The target is a bacterial DUF433 domain-containing protein.

Target sequence: MGWEERITVDPKVMGGKPCIRGMRITVGTLLTLLRHQTPEEILRDYPYLEPEDIDAALAYAAHLADQEVRA

Starting binder: NSADKIPKEEREEIIKKAGQVAQNIGNDYKELREKGKSKKEALEILKDKIEAIILAFLGIAVLLKLKYPKISKKEIAEIFKDPEKELKEILN

Folding the sequences together gives this model.
């Protein structure tokens, strides 16, 4: 399952930062939460998030790592 | 038990690649400044790439924590400490 279904980049939303499903929550914010909390804790505290959003954010970060760190 | 820790080769490869990427951005920044670009102009040129790299480092750190549950915060911090410091200094 690829990240393209859930990670949106729209200049009009958060200045074009990658966001979750067009919402005003960035991939960076979600990854920062994941440094300190489990996925289960995050989903409990942020009910508008879905498990697939966390998977998409991680897949997007892995994609960036391949482009920016490996390449 | 070290079975839950990141393999040495994987850790060293991540450190090497992250350091090289940060150094390349630092060199790009210095080159732009030597060509006469202001700090603001140089950052605008590099902004999207720097943000993508910072996000990639954050993602790798999260993935490592999930893959190796007993990895310490110190181990993760050591992998990205120097490259993150270099990138943040460019942004400031």
């Amino acid at each position: 399952m690829g990240w393209e279904e859930r990670i949106t980049v729209d200049p009009k939303v958060m200045g074009g930062k990658p966001c979750i499903r067009g919402m005003r929550i960035t991939v960076g914010t979600l990854l920062t939460l994941l440094r300190h909390q489990t996925p289960e804790e995050i989903l409990r505290d942020y009910p508008y998030l879905e498990p697939e959003d966390i998977d998409a954010a991680l897949a997007y970060a892995a994609h960036l790592a391949d482009q920016e760190v490996r390449a | 038990n070290s079975a839950d820790k990141i393999p040495k080769e994987e850790r060293e490869e991540i450190i090497k690649k992250a350091g090289q990427v940060a150094q390349n951005i630092g060199n790009d920044y210095k080159e732009l400044r030597e060509k006469g670009k202001s700090k603001k102009e140089a950052l605008e040129i590099l902004k999207d790439k720097i943000e993508a790299i910072i996000l990639a480092f954050l993602g790798i750190a999260v993935l490592l924590k999930l893959k190796y549950p007993k990895i310490s915060k110190k181990e993760i911090a050591e992998i990205f400490k120097d490259p993150e410091k270099e990138l943040k200094e460019i942004l400031n």

Nothing was measured in the laboratory: all structures and all effects on binding are a model's predictions.

## Variant 1: L55M and L66K

The starting binder served as the first baseline. On its second helix, L55 lay against a hydrophobic patch formed by target V27, L31, Y60 and L64, while L66 only grazed target L58. Together, L55M and L66K were predicted to destabilize the complex severely and were discarded.

The model could not place this variant reliably, so its contacts were unknown. Flexible methionine may have fitted the patch less well than leucine, or the charged lysine may have been unwelcome near a nonpolar surface.

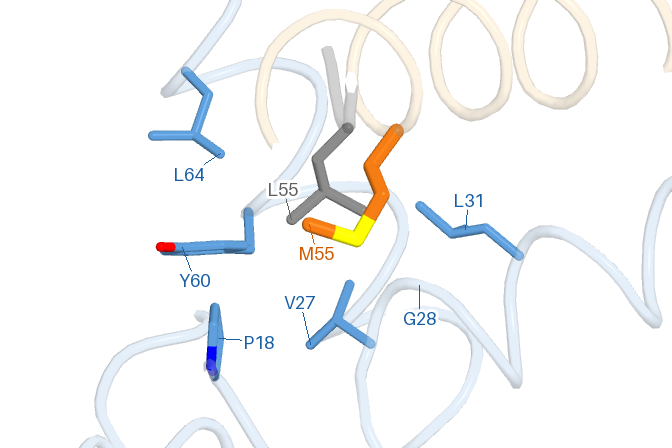
Binder L55M, with the old side chain in gray, the new one in orange and target residues, including V27, L31, Y60 and L64, in blue. Here and below, any dashes link polar atoms that lie close in one sampled model; the description keeps to bonds found in a majority of the models.

## Variant 2: I53Y and G59L

Also on helix 2, binder I53 rested against target E68, and G59 lightly touched target L31 and A61. Combining I53Y with G59L gave a large predicted loss, and the baseline stood.

No dependable binding geometry emerged. Glycine lets a helix approach another surface closely, so leucine may have acted as a wedge, although the bulky tyrosine could also have been responsible.

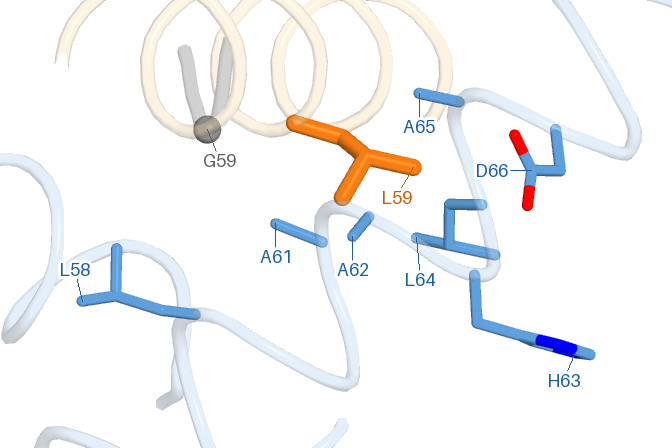
Binder G59L, superimposed on the baseline pose, near target L58, A61, L64 and A65.

## Variant 3: K49R

Binder K49, on helix 2, lay against target E68. With K49R alone, the modelled interface improved, and this variant became the baseline.

R49 formed a salt bridge with target E68, and binder L66 gained a contact with target P39. Arginine's longer reach and broad guanidinium group probably engaged the carboxylate better than lysine's amine, even though the charge was the same.

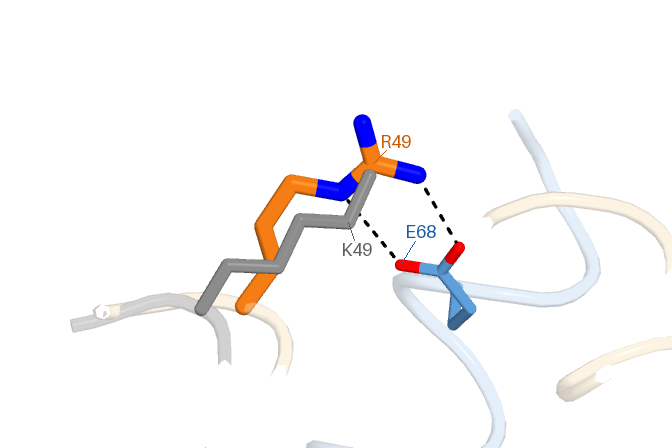
Binder K49R beside target E68.

## Variant 4: N24V and G59E

On helix 1, binder N24 made a hydrogen bond to the backbone of target E68; on helix 2, G59 skimmed target L31, L58 and A61. The variant carrying N24V and G59E ranked far lower than the baseline and was dropped.

Its position on the target was uncertain. Valine cannot make a side-chain hydrogen bond, and glutamate would bring bulk and charge against a nonpolar surface. Both replacements of G59 accompanied large losses, suggesting little room there, but neither was tested alone.

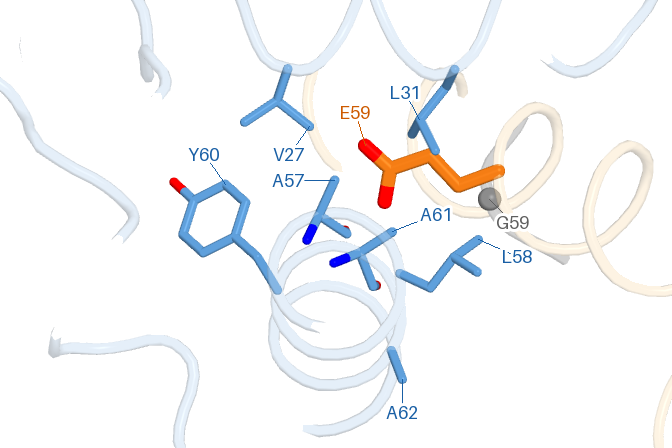
Binder G59E, superimposed on the baseline pose, near target L31, L58 and A61.

## Variant 5: K65R

Binder K65, on helix 2, leaned on target R35 and hydrogen-bonded to its backbone. K65R was predicted to be deleterious, so lysine stayed.

The arginine lost the hydrogen bond and made only glancing contact with R35, which may explain the loss in this background.

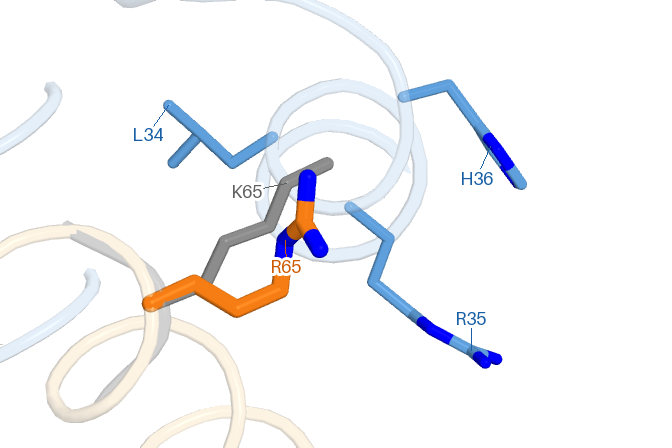
Binder K65R near target L34, R35 and H36.

## Variant 6: L55Y and V62L

Binder L55 covered target V27, L31, Y60 and L64, while V62, two turns along helix 2, met target L31, L34 and L58. The modelled interface deteriorated sharply with L55Y and V62L, and neither was kept.

L62 retained valine's partners, but Y55 left its patch and contacted only target G28. Binder A52 and A56 also lost their packing against target L64, as did K65 against target R35. This pattern suggested that tyrosine was too large for the site and displaced the helix, although a contribution from V62L could not be excluded.

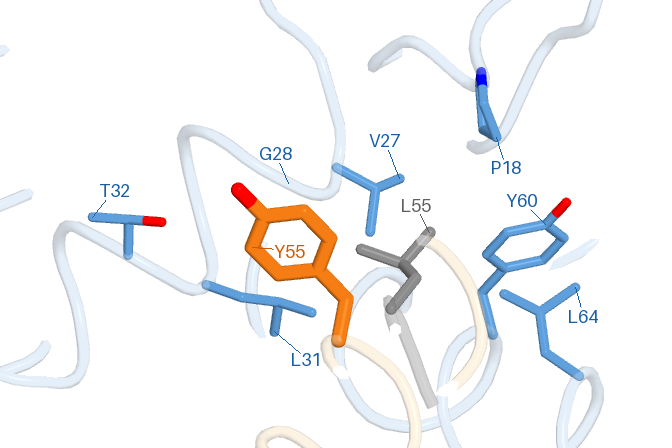
Binder L55Y among target V27, G28, L31, Y60 and L64.

## Variant 7: V21I and Q23K

On helix 1, binder V21 touched target E68, whereas Q23 had no lasting contact with the target. V21I with Q23K produced a large predicted gain, and both joined K49R in the new baseline.

I21 reached target A65 and V69 as well as E68, while K23 remained without a steady partner. Binder N24 gained a hydrogen bond to the backbone of target V69 and a contact with target A71, and R49 now also packed against target E68. Isoleucine's extra carbon plausibly filled a gap and settled its neighbors, though the two substitutions were not separated here.

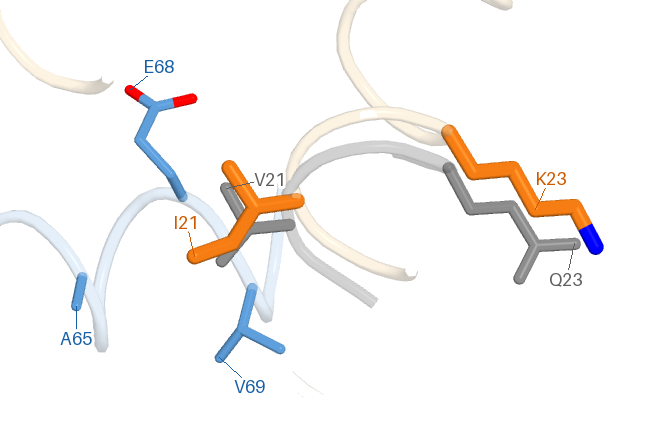
Binder V21I and Q23K, shown with target A65, E68 and V69.

## Variant 8: I50L and L63Y

On helix 2, binder I50 had no persistent target contact, and L63 rested on target L58. The pair I50L and L63Y was predicted to be neutral and was not adopted.

L50 stayed out of the interface, and Y63 only brushed target L58. Close packing at position 63 therefore appeared to contribute little.

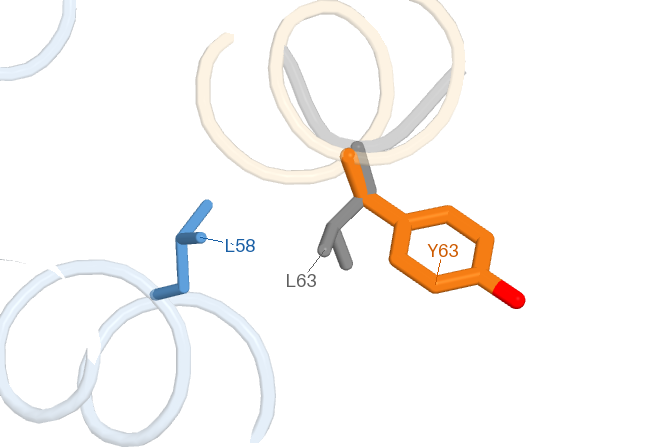
Binder L63Y beside target L58.

## Variant 9: K65R

In the current baseline, binder K65 lay against target R35 without a backbone hydrogen bond. Introduced here, K65R left the ranking essentially unchanged, and the baseline was retained.

R65 hydrogen-bonded to the backbones of target L34 and R35. These bonds may merely have offset the packing that was given up. Comparison with variant 5 showed that a substitution's predicted effect could depend on its background.

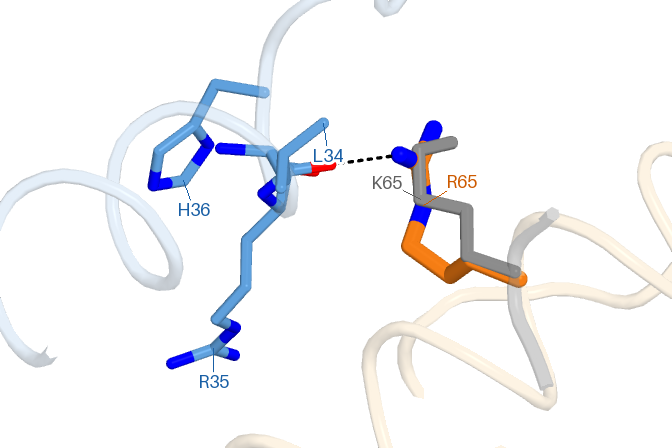
Binder K65R alongside target L34, R35 and H36.

## Variant 10: Y29F

Binder Y29, on helix 1, made no sustained contact with the target. Y29F brought neither a predicted gain nor a loss and was set aside.

Phenylalanine likewise stayed clear of the target, so the missing hydroxyl presumably had no role in the interface.

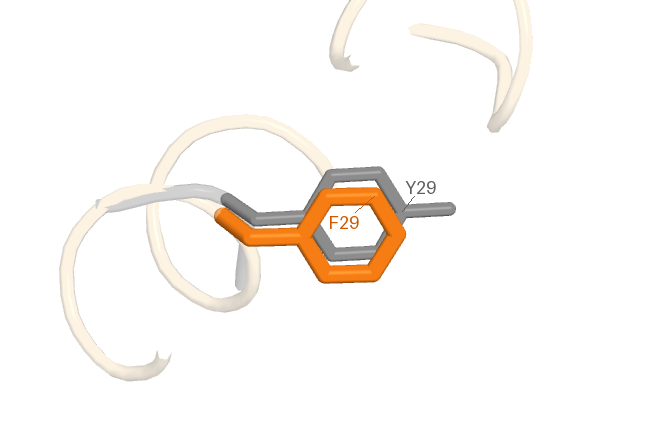
Binder Y29F, with no target residue close enough to be drawn.

## Variant 11: A52R and K65R

Binder A52, on helix 2, touched target L64, and K65 touched target R35. With A52R and K65R, the design ranked about level with the baseline, which remained in place.

R52 preserved the L64 contact and added a salt bridge to target E68, while R65 hydrogen-bonded to the backbone of target R35. Because binder R49 already paired with E68, a second arginine may have had little to add.

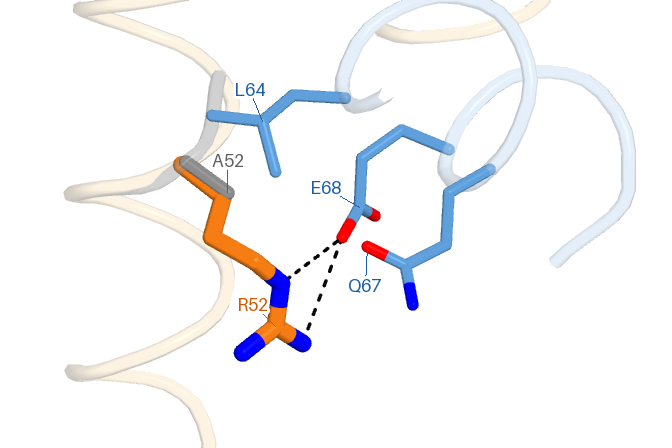
Binder A52R near target L64, Q67 and E68.

## Variant 12: L63K and K65R

Binder L63 and K65 contacted target L58 and R35, respectively. L63K with K65R had no appreciable predicted effect, and neither was carried forward.

Both new side chains only grazed those partners. That both contacts could loosen at no evident cost suggested that these positions were peripheral.

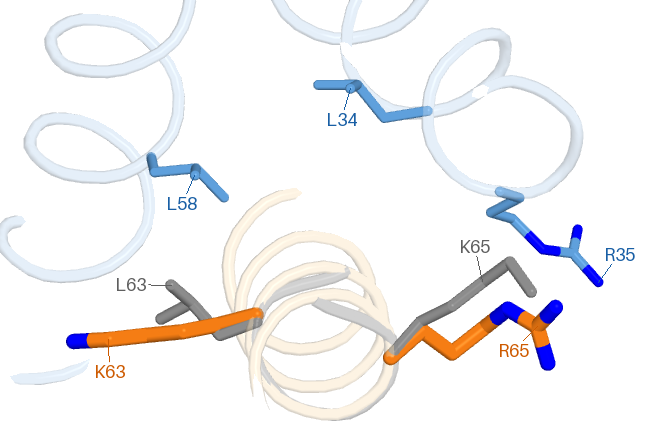
Binder L63K and K65R, shown with target L34, R35 and L58.

## Variant 13: A52R

A52R was next made alone, replacing the binder alanine that sat against target L64. It was predicted to be neutral, and alanine was retained.

R52 again contacted L64 and bridged to target E68. K65R had thus probably not masked a benefit in variant 11. A new salt bridge may only repay the cost of desolvating and immobilizing its side chain.

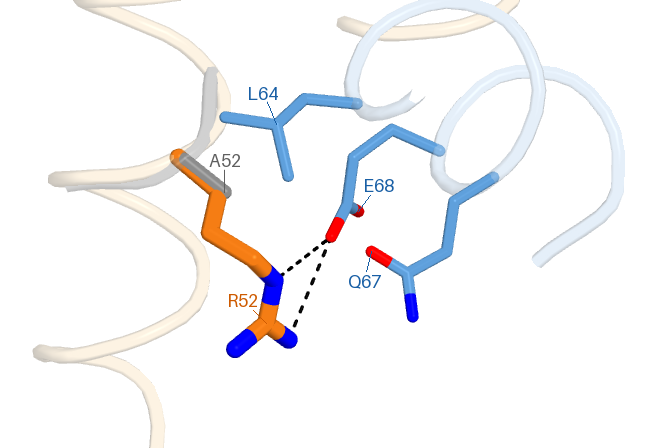
Binder A52R alongside target L64, Q67 and E68.

## Variant 14: R49E and L58E

Binder R49 packed against target E68 and formed a salt bridge with it, while binder L58, also on helix 2, lay across target L31 and R35. R49E and L58E together were predicted to destabilize the complex greatly and were rejected.

E49 still touched target E68, but now placed like charges together. Binder E58 kept leucine's partners and formed a salt bridge with target R35, whose backbone also gained a hydrogen bond from binder K65. Repulsion at position 49, a carboxylate against hydrophobic target L31, or both, probably outweighed these additions.

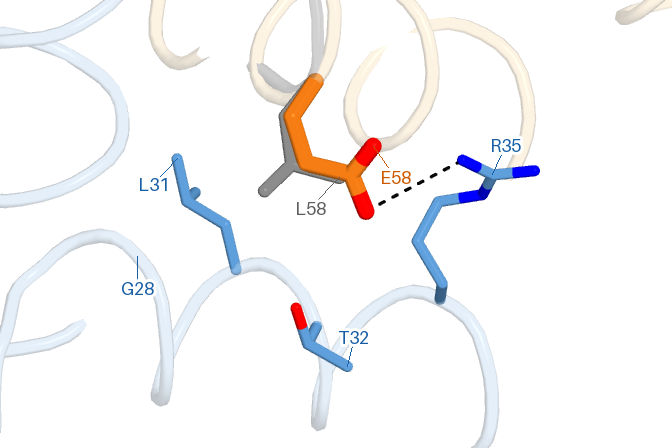
Binder L58E near target G28, L31, T32 and R35.

## Variant 15: L63Y

L63Y was now introduced by itself, replacing the binder leucine that rested on target L58. The modelled interface neither improved nor deteriorated noticeably, and the baseline held.

Tyrosine again made only slight contact with target L58. Together with variants 8 and 12, this indicated that position 63 tolerated quite different side chains.

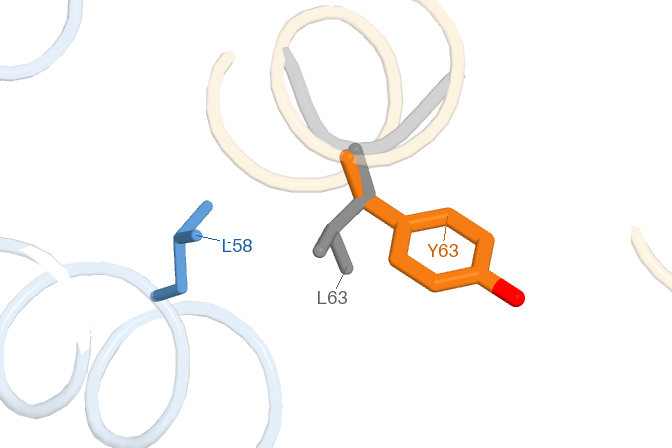
Binder L63Y next to target L58.

## Variant 16: I21V and I76A

Binder I21 contacted target A65, E68 and V69, while I76, on helix 3, scarcely reached target R35. The reversion I21V, combined with I76A, caused a large predicted loss and was not kept.

V21 touched only E68, and A76 had no stable target contact. The packing of binder N24 on target A71 and of binder R49 on target E68, both gained in variant 7, disappeared although K23 was still present. This pointed to isoleucine as the likely source of the earlier gain, but I76A may also have contributed to the loss by loosening the binder's fold.

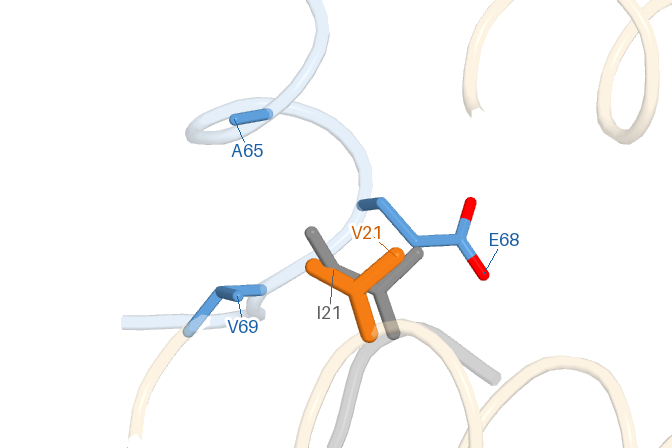
Binder I21V beside target A65, E68 and V69.

## The final design and what the target favors

The best design was variant 7, which carried V21I, Q23K and K49R. It ranked far higher than the starting binder, and its interface was predicted with confidence.

Final binder: NSADKIPKEEREEIIKKAGQIAKNIGNDYKELREKGKSKKEALEILKDRIEAIILAFLGIAVLLKLKYPKISKKEIAEIFKDPEKELKEILN

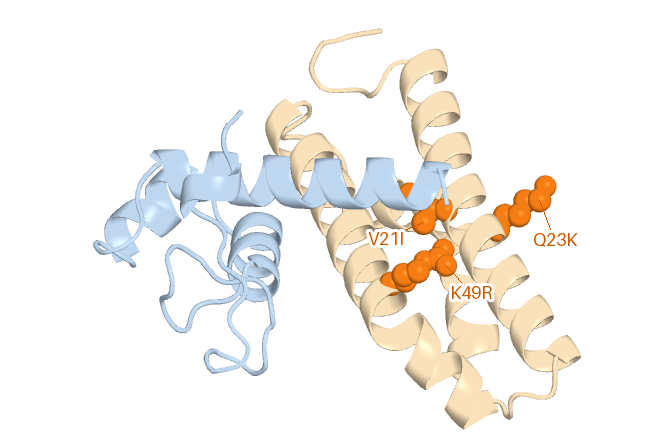
The final complex, with the target in pale blue, the binder in pale orange and the side chains changed from the start as orange spheres.

The predictions favor a binder whose second helix lays compact nonpolar side chains on the target's hydrophobic surface. Binder L55 covers target V27 and L64, A56 meets target L64 and A65, L58 meets target L31 and R35, and V62 reaches target L31, L34, R35 and L58. Around target E68, they favor arginine at binder position 49 for a salt bridge and probably isoleucine at 21 to span target A65, E68 and V69. Nearby, binder N24 supplies hydrogen bonds to the target backbone, and binder K17 pairs with target D66.

The predictions argue against replacing binder L55 or N24, enlarging I53 or G59, shortening I21, or placing acidic residues at 49 and 58, although each of these warnings rests on paired substitutions. Binder positions 29, 50, 52 and 63 tolerated the changes tried without predicted benefit, and arginine at 65 was neutral at best. Close nonpolar fit and one well-placed positive charge at target E68 appear to matter more than additional polar contacts.